Scientist: The target is a gammaproteobacterial protein containing a GreA/GreB transcription elongation factor C-terminal domain: MYRKKQLREIDRRIRYLVKRLEVVKAVDKKPADQSRIFFGAWVELEDLDAGGIEVYRLVGADEIDIDRGWISVDSPMAKALLKKQEGDEVIVSRPKGETCFEVSRVSYDPF

The starting antibody Fv is: VH: EVQLQQSGAELVKAGASVKLSCPASGLSIYTSRIHWVKQRPEQGLEWIGRIYAKRGKVKFDPKFQGKATITADTSSNTAYLQLSSLTSEDTAVYYCARQRGVIIDYWGQGTTLTVSS VL: DIQMTQSSSSFSVSLGDRVTITCKATEDIKKYVAWYQQKPGSAPRLLISGASTLHTGVPSRFSGSGSGKDYTLSITSLQTEDVATYYCQQYNSAARTFGGGTKLEIK

This is the structural model for those sequences.
């Protein structure tokens, strides 16, 4: 005679383990096409107008670190970069106006 | 195979203008960033500027504003450097060079410009 | 503007020497430095990019290192074909500023 309470506790534990497994998969799994920019990428850009180099890493909202160049995957910069590869040009609206970049490197390891 | 086929020498009078050519093969001038670099006799390398024809962007070292004009003709696949109001200070070898990624990785053989009085 | 200084304009060297050429930037250039070799009458040739990455076809006796403002090019076991002028170049900014060059001369 098992109670509904014990079954609910088992369900909560299963949901926790599944969620934890998905987090582990996401952190460890590199994309199949590492030449393109996805979540977790390190990206080097050349500003085609001003000529400077900028480096970013695309991360989740809980991992943002402006000093290290870790930007949200939902940011305007990251949205413009997603699925791009080396040699692609991207245009981003920034507070100072539109900036055109070329993607010079993409990696899933730190530069 | 990439080639930047600069002419070997130019002799021009002071006060005139000259247009140096950088015909390319094995690369597209339209999609490439092409740099120009000056080297006076027995001197170091001076960056003049860069053109990216696809975006219509030209960037110069401030020293060359008003002196140099950088253009490209995509139909002939040729980059150009024009120098105005020539003086003896303009006597130099002028290189065109290709950028790949963020690196200048290939140089033409240079054109020797001699400015006579 | 970022200025690049090569403190020595020339070195007198012997075959087989280890040679170290230095380059200093006026600000942190984040390892965005290239090294070029130029022989008399020839165009410059890329040796190293990213402070330490050897360009394809460059002999392994060449190496680069450095960070921040201070960078070096090293040649181990100098050979006759290494007698040339060496330039550093920063590419951290649009202006591709070169150092003044360091000429190697056989003594």
């Amino acid at each position: 005679m098992y109670r509904k309470k014990q079954l609910r506790e088992i369900d909560r534990r299963i949901r926790y383990l599944v969620k934890r497994l998905e987090v582990v998969k996401a952190v460890d799994k590199k994309p199949a096409d590492q030449s393109r920019i996805f979540f977790g990428a390190w990206v080097e850009l050349e500003d085609l107008d001003a000529g400077g180099i900028e480096v970013y890493r695309l991360v989740g909202a809980d991992e943002i670190d402006i000093d290290r160049g870790w930007i949200s995957v939902d940011s305007p910069m990251a949205k413009a970069l997603l699925k791009k590869q080396e040699g692609d040009e991207v245009i981003v609206s920034r507070p100072k106006g539109e900036t055109c970049f070329e993607v010079s490197r993409v990696s899933y390891d730190p530069f | 195979e990439v080639q930047l086929q600069q002419s070997g020498a130019e002799l021009v009078k002071a006060g005139a203008s000259v247009k140096l050519s950088c015909p390319a093969s094995g690369l597209s001038i339209y999609t490439s960033r092409i740099h120009w670099v000056k080297q006076r006799p027995e001197q170091g390398l001076e960056w003049i500027g860069r053109i990216y024809a696809k975006r219509g962007k030209v960037k110069f070292d401030p020293k060359f504003q008003g002196k140099a004009t950088i253009t490209a003709d995509t139909s002939s696949n040729t980059a150009y450097l024009q120098l105005s109001s020539l003086t003896s200070e303009d006597t130099a070898v002028y290189y065109c060079a290709r950028q790949r990624g963020v690196i200048i990785d290939y140089w033409g053989q240079g054109t020797t410009l001699t400015v006579s009085s | 503007d970022i200025q690049m200084t090569q403190s020595s304009s020339s070195f007198s060297v012997s075959l087989g020497d280890r040679v170290t050429i230095t380059c200093k930037a006026t600000e942190d250039i984040k390892k965005y430095v290239a090294w070029y070799q130029q022989k008399p009458g020839s165009a410059p040739r890329l040796l190293i990019s990213g402070a330490s990455t050897l360009h394809t076809g460059v002999p392994s006796r060449f190496s680069g290192s450095g960070s921040g403002k201070d960078y070096t090019l090293s040649i181990t076991s100098l050979q006759t074909e290494d007698v040339a002028t060496y330039y550093c170049q920063q590419y951290n900014s649009a202006a591709r500023t070169f150092g003044g060059g360091t000429k190697l001369e056989i003594k």

Numbering is sequential along each chain. HC and LC mark the antibody's heavy and light chains, and unmarked residues are the target's. How does it sit?

Colleague: Every structure and outcome here is computed, with no experimental check. The antibody covers acidic strands and a loop. HC Arg33, HC Arg50 and LC Arg96 form salt bridges with Glu46, while HC Arg55 and HC Lys57 pair with Asp49. HC Tyr52 lies against Leu48, and HC Val102, LC Tyr32 and LC Tyr91 surround Ile53.

Scientist: Take isoleucine in place of HC Lys57, Asp49's partner, and asparagine in place of LC Ser93, which grazes Gly51. Do we lose predicted affinity?

Colleague: No, we gain it, and this becomes the working design. HC Ile57 rests against Leu48 and Asp49, while LC Asn93 only skims the surface. Both salt bridges to Asp49 go, so nonpolar contact may suit this loop, though neither swap is isolated.

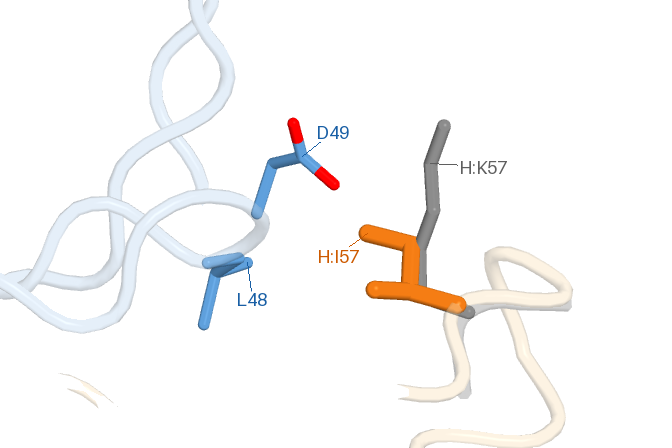
Isoleucine in place of HC Lys57 near Leu48 and Asp49, with old side chains gray, new ones orange and target residues blue. Dashes in these pictures mark polar contacts in a single prediction; only those that persist from model to model count as bonds in the text.

Scientist: Next is histidine in place of HC Val102, which touches Glu46 and Ile53, and glutamine in place of LC Arg96, Glu46's partner. Does modelled binding improve or worsen?

Colleague: It worsens greatly, and no reliable pose emerges. Losing a positive charge beside Glu46 could contribute.

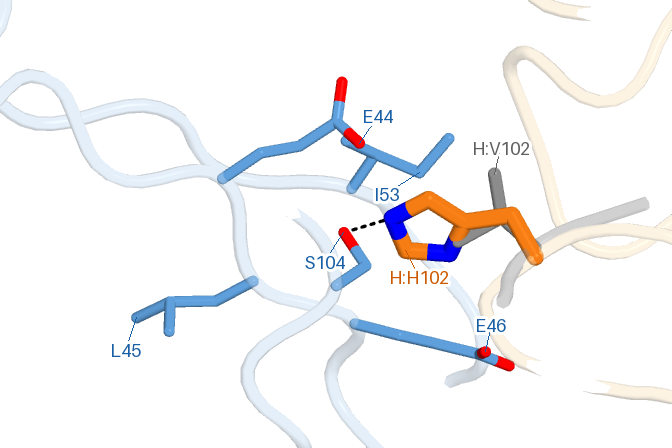
Histidine in place of HC Val102, with Glu46 and Ile53.

Scientist: Evaluate tyrosine in place of HC Val102 and valine in place of LC Tyr91, both currently against Ile53.

Colleague: It probably falls far below the working design. HC Tyr102 meets Glu44 instead, and LC Val91 hardly reaches Ile53. Uncovering that hydrophobic side chain is a plausible cost.

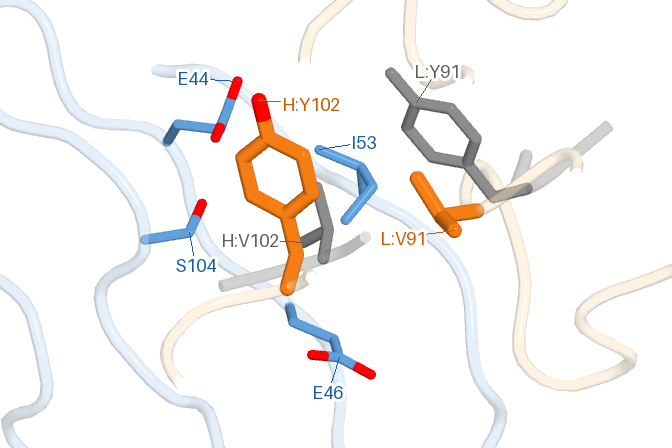
Tyrosine in place of HC Val102 and valine in place of LC Tyr91, with Glu44 and Ile53.

Scientist: HC Lys59 touches Asp49, and HC Gln99 hydrogen-bonds to Glu46. Do arginine and asparagine in their respective places weaken predicted binding?

Colleague: Yes, greatly. HC Arg59 bonds to Asp49's backbone, but the shorter HC Asn99 loses the Glu46 bond, which may matter more.

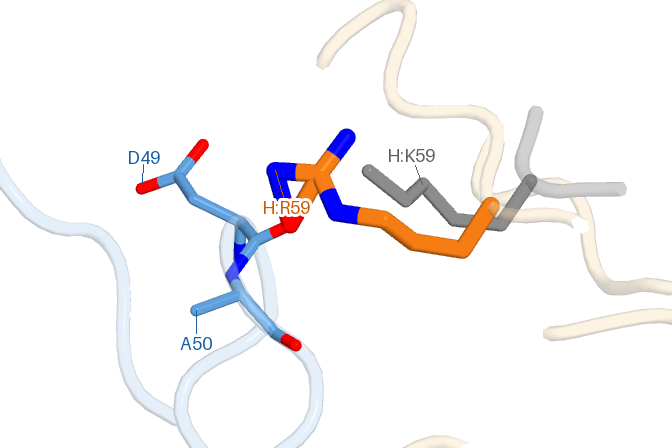
Arginine in place of HC Lys59, with Asp49 and Ala50.

Scientist: Does leucine in place of HC Val102, against Glu46 and Ile53, sacrifice computed strength?

Colleague: No, strength improves, and we keep it. Leucine retains both contacts and reaches Glu44 and Ser104. LC Tyr32 also bonds to Glu44 again, though LC Tyr91 leaves Ile53. The longer nonpolar side chain probably fills this space better.

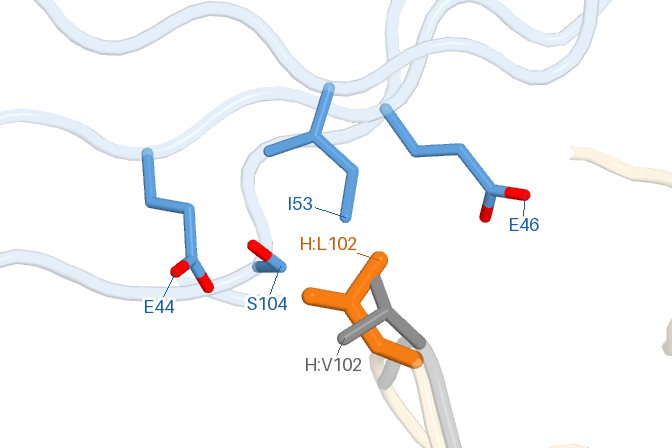
Leucine in place of HC Val102, with Glu44, Glu46, Ile53 and Ser104.

Scientist: Consider glutamine in place of LC His55, which has no steady contact, and phenylalanine in place of LC Ala94, backbone-bonded to Gly51. Does predicted affinity fall?

Colleague: No, it holds about level, so the working design stands. LC Gln55 makes no lasting contact either, and the Gly51 bond survives, presumably because it needs only backbone.

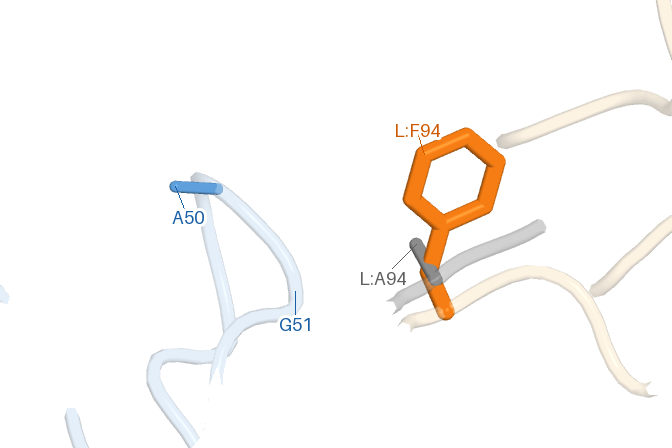
Phenylalanine in place of LC Ala94, with Ala50 and Gly51.

Scientist: Now pair phenylalanine in place of LC Ala94, Gly51's partner, with proline in place of the noncontacting LC Ala95. Is modelled binding better or worse?

Colleague: Neither; it looks neutral, and we keep neither swap. LC Phe94 trades the backbone bond for contact with Ala50 and Gly51, perhaps an even exchange. The proline stays clear.

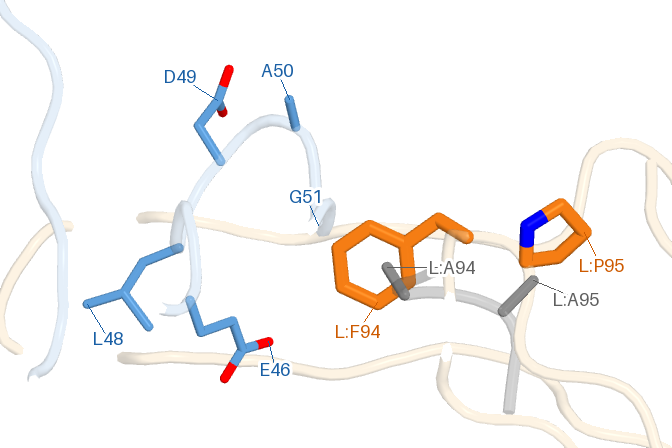
Phenylalanine in place of LC Ala94 and proline in place of LC Ala95, near Ala50 and Gly51.

Scientist: HC Arg55 touches Cys100, and HC Leu102 spans Glu44, Glu46, Ile53 and Ser104. Evaluate threonine and alanine in their respective places.

Colleague: It probably underperforms badly, with no trustworthy pose. Both side chains shrink, likely leaving gaps.

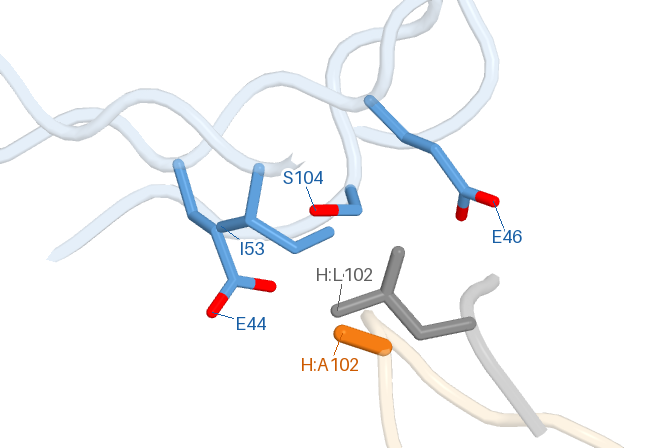
Alanine in place of HC Leu102, with Glu46, Ile53 and Ser104.

Scientist: Take tyrosine in place of HC Arg33, which bridges Glu46 and Glu102, and serine in place of LC Tyr32, which meets Glu44 and Ile53. Is predicted binding weaker?

Colleague: Yes, much weaker, and the placement is uncertain. Removing a charge and an aromatic contact together may undermine both chains' hold.

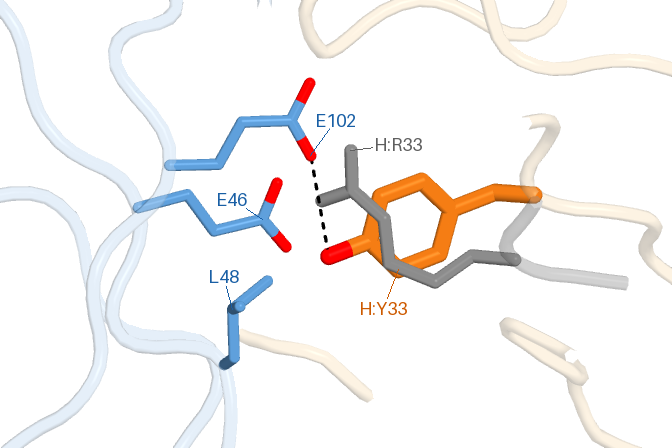
Tyrosine in place of HC Arg33, with Glu46, Leu48 and Glu102.

Scientist: Does phenylalanine in place of LC Ala94 alone, at the Gly51 backbone bond, sacrifice computed strength?

Colleague: No, strength is roughly preserved, and alanine stays. The bond remains and the residue rests against Gly51, but the ring apparently adds little.

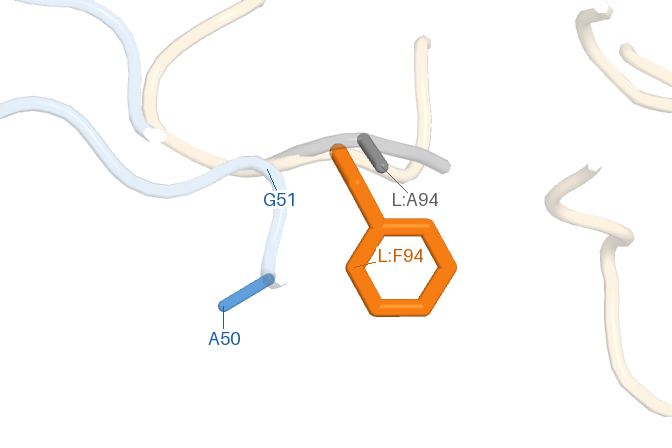
Phenylalanine in place of LC Ala94, beside Ala50 and Gly51.

Scientist: Try lysine in place of HC Arg33, which contacts Glu46, Glu102 and Leu48, with proline in place of the noncontacting LC Ala95. Do we lose predicted affinity?

Colleague: No, we gain it, and both carry forward. HC Lys33 keeps Glu102 and Leu48 but releases Glu46, which has other partners. LC Tyr91 returns to Ile53. Proline touches nothing steadily and might stiffen its loop, but the contacts don't settle which swap helps.

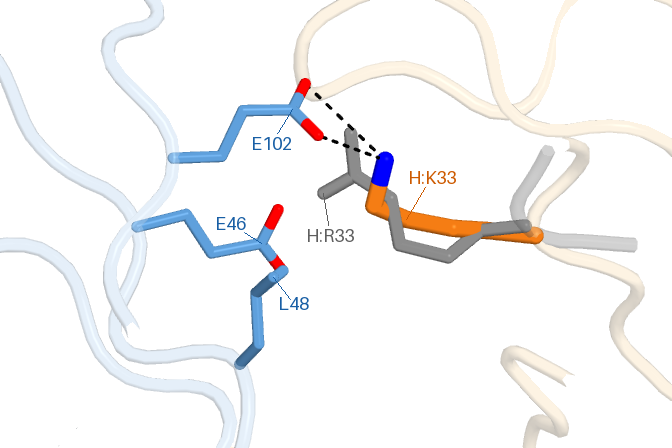
Lysine in place of HC Arg33, with Glu46, Leu48 and Glu102.

Scientist: What about proline in place of HC Leu102, now on Glu46, Ile53 and Ser104, and arginine in place of LC Tyr32, on Glu44 and Ile53? Does modelled binding improve or worsen?

Colleague: It worsens sharply. The pose shifts, with HC Pro102 against Cys100 and LC Arg32 meeting Ile91 and Glu98. These contacts apparently cannot replace those around Ile53.

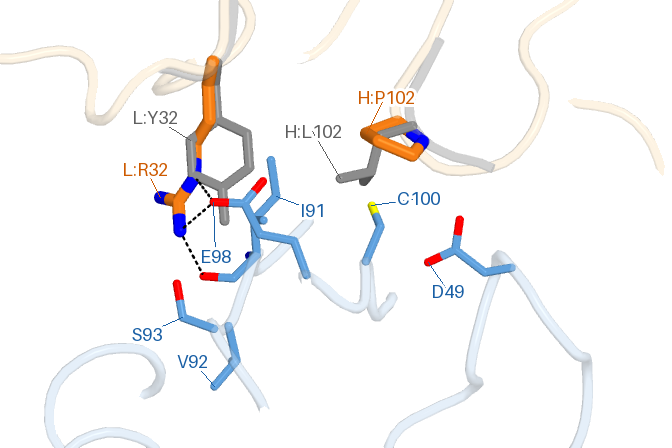
Arginine in place of LC Tyr32 and proline in place of HC Leu102, with the old binder laid onto the new pose near Ile91, Glu98 and Cys100.

Scientist: HC Arg55 now pairs with Glu89 and touches Cys100, while HC Ile57 covers Leu48 and Asp49. Evaluate asparagine and glutamine in their respective places.

Colleague: It probably does far worse, with no dependable pose. Neutral amides supply neither the charge nor the hydrophobic surface, a likely reason.

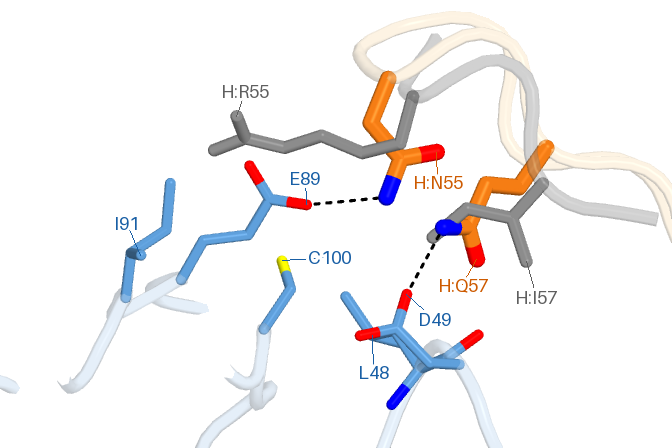
Asparagine in place of HC Arg55 and glutamine in place of HC Ile57, with Leu48, Asp49, Glu89 and Cys100.

Scientist: Does tyrosine in place of HC Arg55 alone, at Glu89 and Cys100, weaken predicted binding?

Colleague: Yes, it does. The ring lies against Leu48 and Glu89 without a salt bridge, and HC Tyr52 moves from Glu89 to Glu102. This suggests the position wants a positive charge.

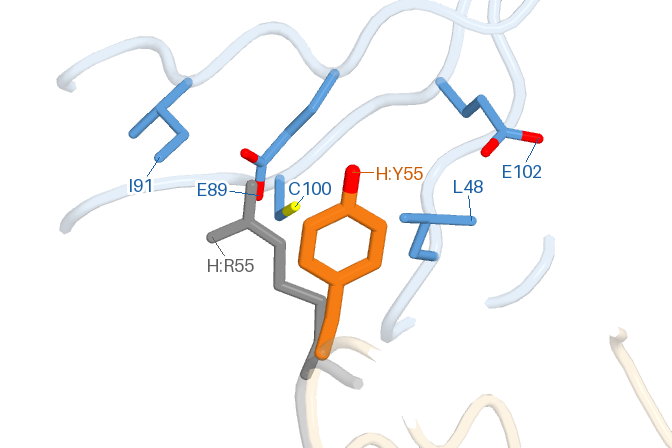
Tyrosine in place of HC Arg55, with Leu48, Glu89 and Cys100.

Scientist: Consider glycine in place of HC Arg55, Glu89's partner, and aspartate in place of LC Asn92, backbone-bonded to Ile53. Is computed strength sacrificed?

Colleague: Yes, it falls. Glycine makes no steady contact, LC Asp92 loses the backbone bond, and LC Tyr91 leaves Ile53. Added negative charge may also suit this acidic surface poorly.

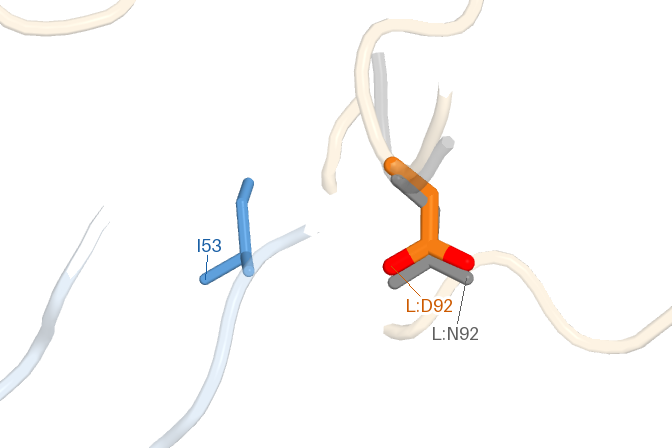
Aspartate in place of LC Asn92, with Ile53.

Scientist: Next is lysine in place of HC Leu102, on Glu46, Ile53 and Ser104, and histidine in place of LC Asn93, which brushes Gly51 and Gly52. Do we lose predicted affinity?

Colleague: Yes, heavily, and the pose is unresolved. Despite nearby glutamates, lysine may fit poorly beside Ile53, though histidine could share the blame.

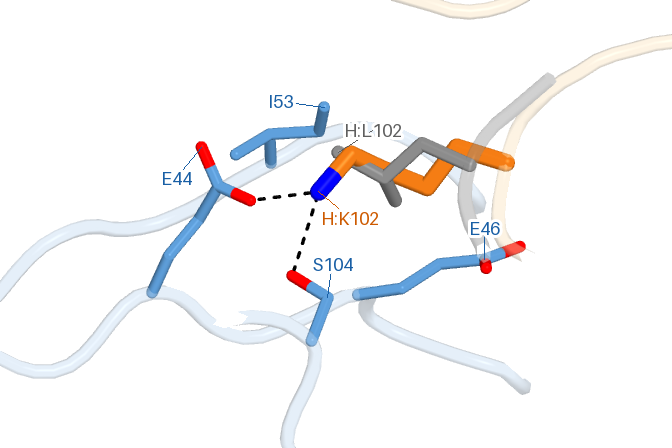
Lysine in place of HC Leu102, with Glu44, Glu46 and Ile53.

Scientist: Take methionine in place of HC Tyr52, which covers Leu48 and hydrogen-bonds to Glu89, and serine in place of LC Tyr32, on Glu44 and Ile53. Is modelled binding better or worse?

Colleague: Far worse. Methionine keeps only Leu48, and serine scarcely reaches Ile53. Both glutamates lose a tyrosine hydrogen bond, and HC Lys54 lets go of Glu89, all plausible costs.

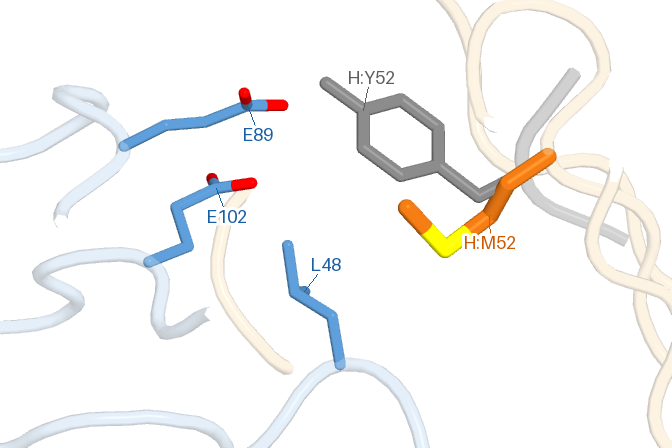
Methionine in place of HC Tyr52, with Leu48, Glu89 and Glu102.

Scientist: Evaluate phenylalanine in place of LC Tyr32, on Glu44 and Ile53, with tyrosine in place of LC Ala94, on Gly51.

Colleague: It probably underperforms the working design by a wide margin. LC Phe32 keeps Ile53 but loses Glu44. LC Tyr94 bonds to Glu46 and drops the Gly51 backbone bond, while contacts at Leu48 loosen. The missing hydroxyl or the added one could be responsible.

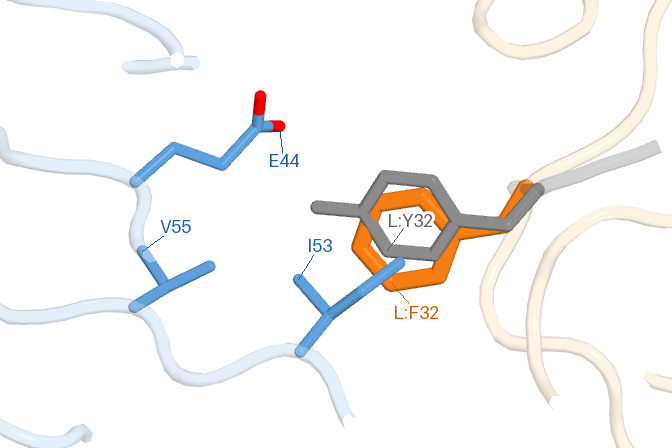
Phenylalanine in place of LC Tyr32, with Glu44, Ile53 and Val55.

Scientist: Which design comes out best overall?

Colleague: The one carrying HC Lys33, HC Ile57, HC Leu102, LC Asn93 and LC Pro95. It is predicted to bind far better than the start, with a confidently modelled interface: VH: EVQLQQSGAELVKAGASVKLSCPASGLSIYTSKIHWVKQRPEQGLEWIGRIYAKRGIVKFDPKFQGKATITADTSSNTAYLQLSSLTSEDTAVYYCARQRGLIIDYWGQGTTLTVSS VL: DIQMTQSSSSFSVSLGDRVTITCKATEDIKKYVAWYQQKPGSAPRLLISGASTLHTGVPSRFSGSGSGKDYTLSITSLQTEDVATYYCQQYNNAPRTFGGGTKLEIK

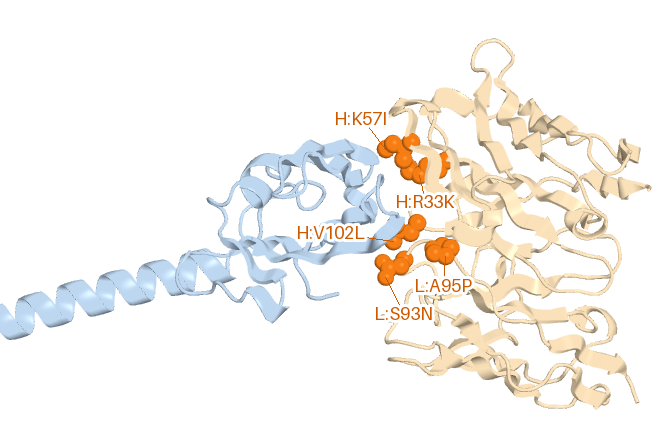
The whole final complex, with the target pale blue, the binder pale orange and side chains that differ from the start as orange spheres.

Scientist: What does this target want from a binder?

Colleague: The predictions favor positive charges and hydrogen-bond donors for its glutamates, with nonpolar cover for Leu48 and Ile53. HC Arg50, HC Gln99 and LC Arg96 serve Glu46, HC Lys33 serves Glu102, and HC Lys54 and HC Arg55 serve Glu89. Tyrosines at HC 52 and LC 32 supply both a ring and a hydroxyl. Leucine suits HC 102, with LC Tyr91 helping cover Ile53, and isoleucine appears to suit HC 57. LC 92 and LC 94 contribute backbone bonds, and phenylalanine at the latter adds little.

The predictions argue against removing the charge at HC 55, shortening HC Gln99, replacing those tyrosines, or putting small, polar or aromatic residues at HC 102. Apart from the first, those warnings rest on paired swaps, so the individual blame is uncertain.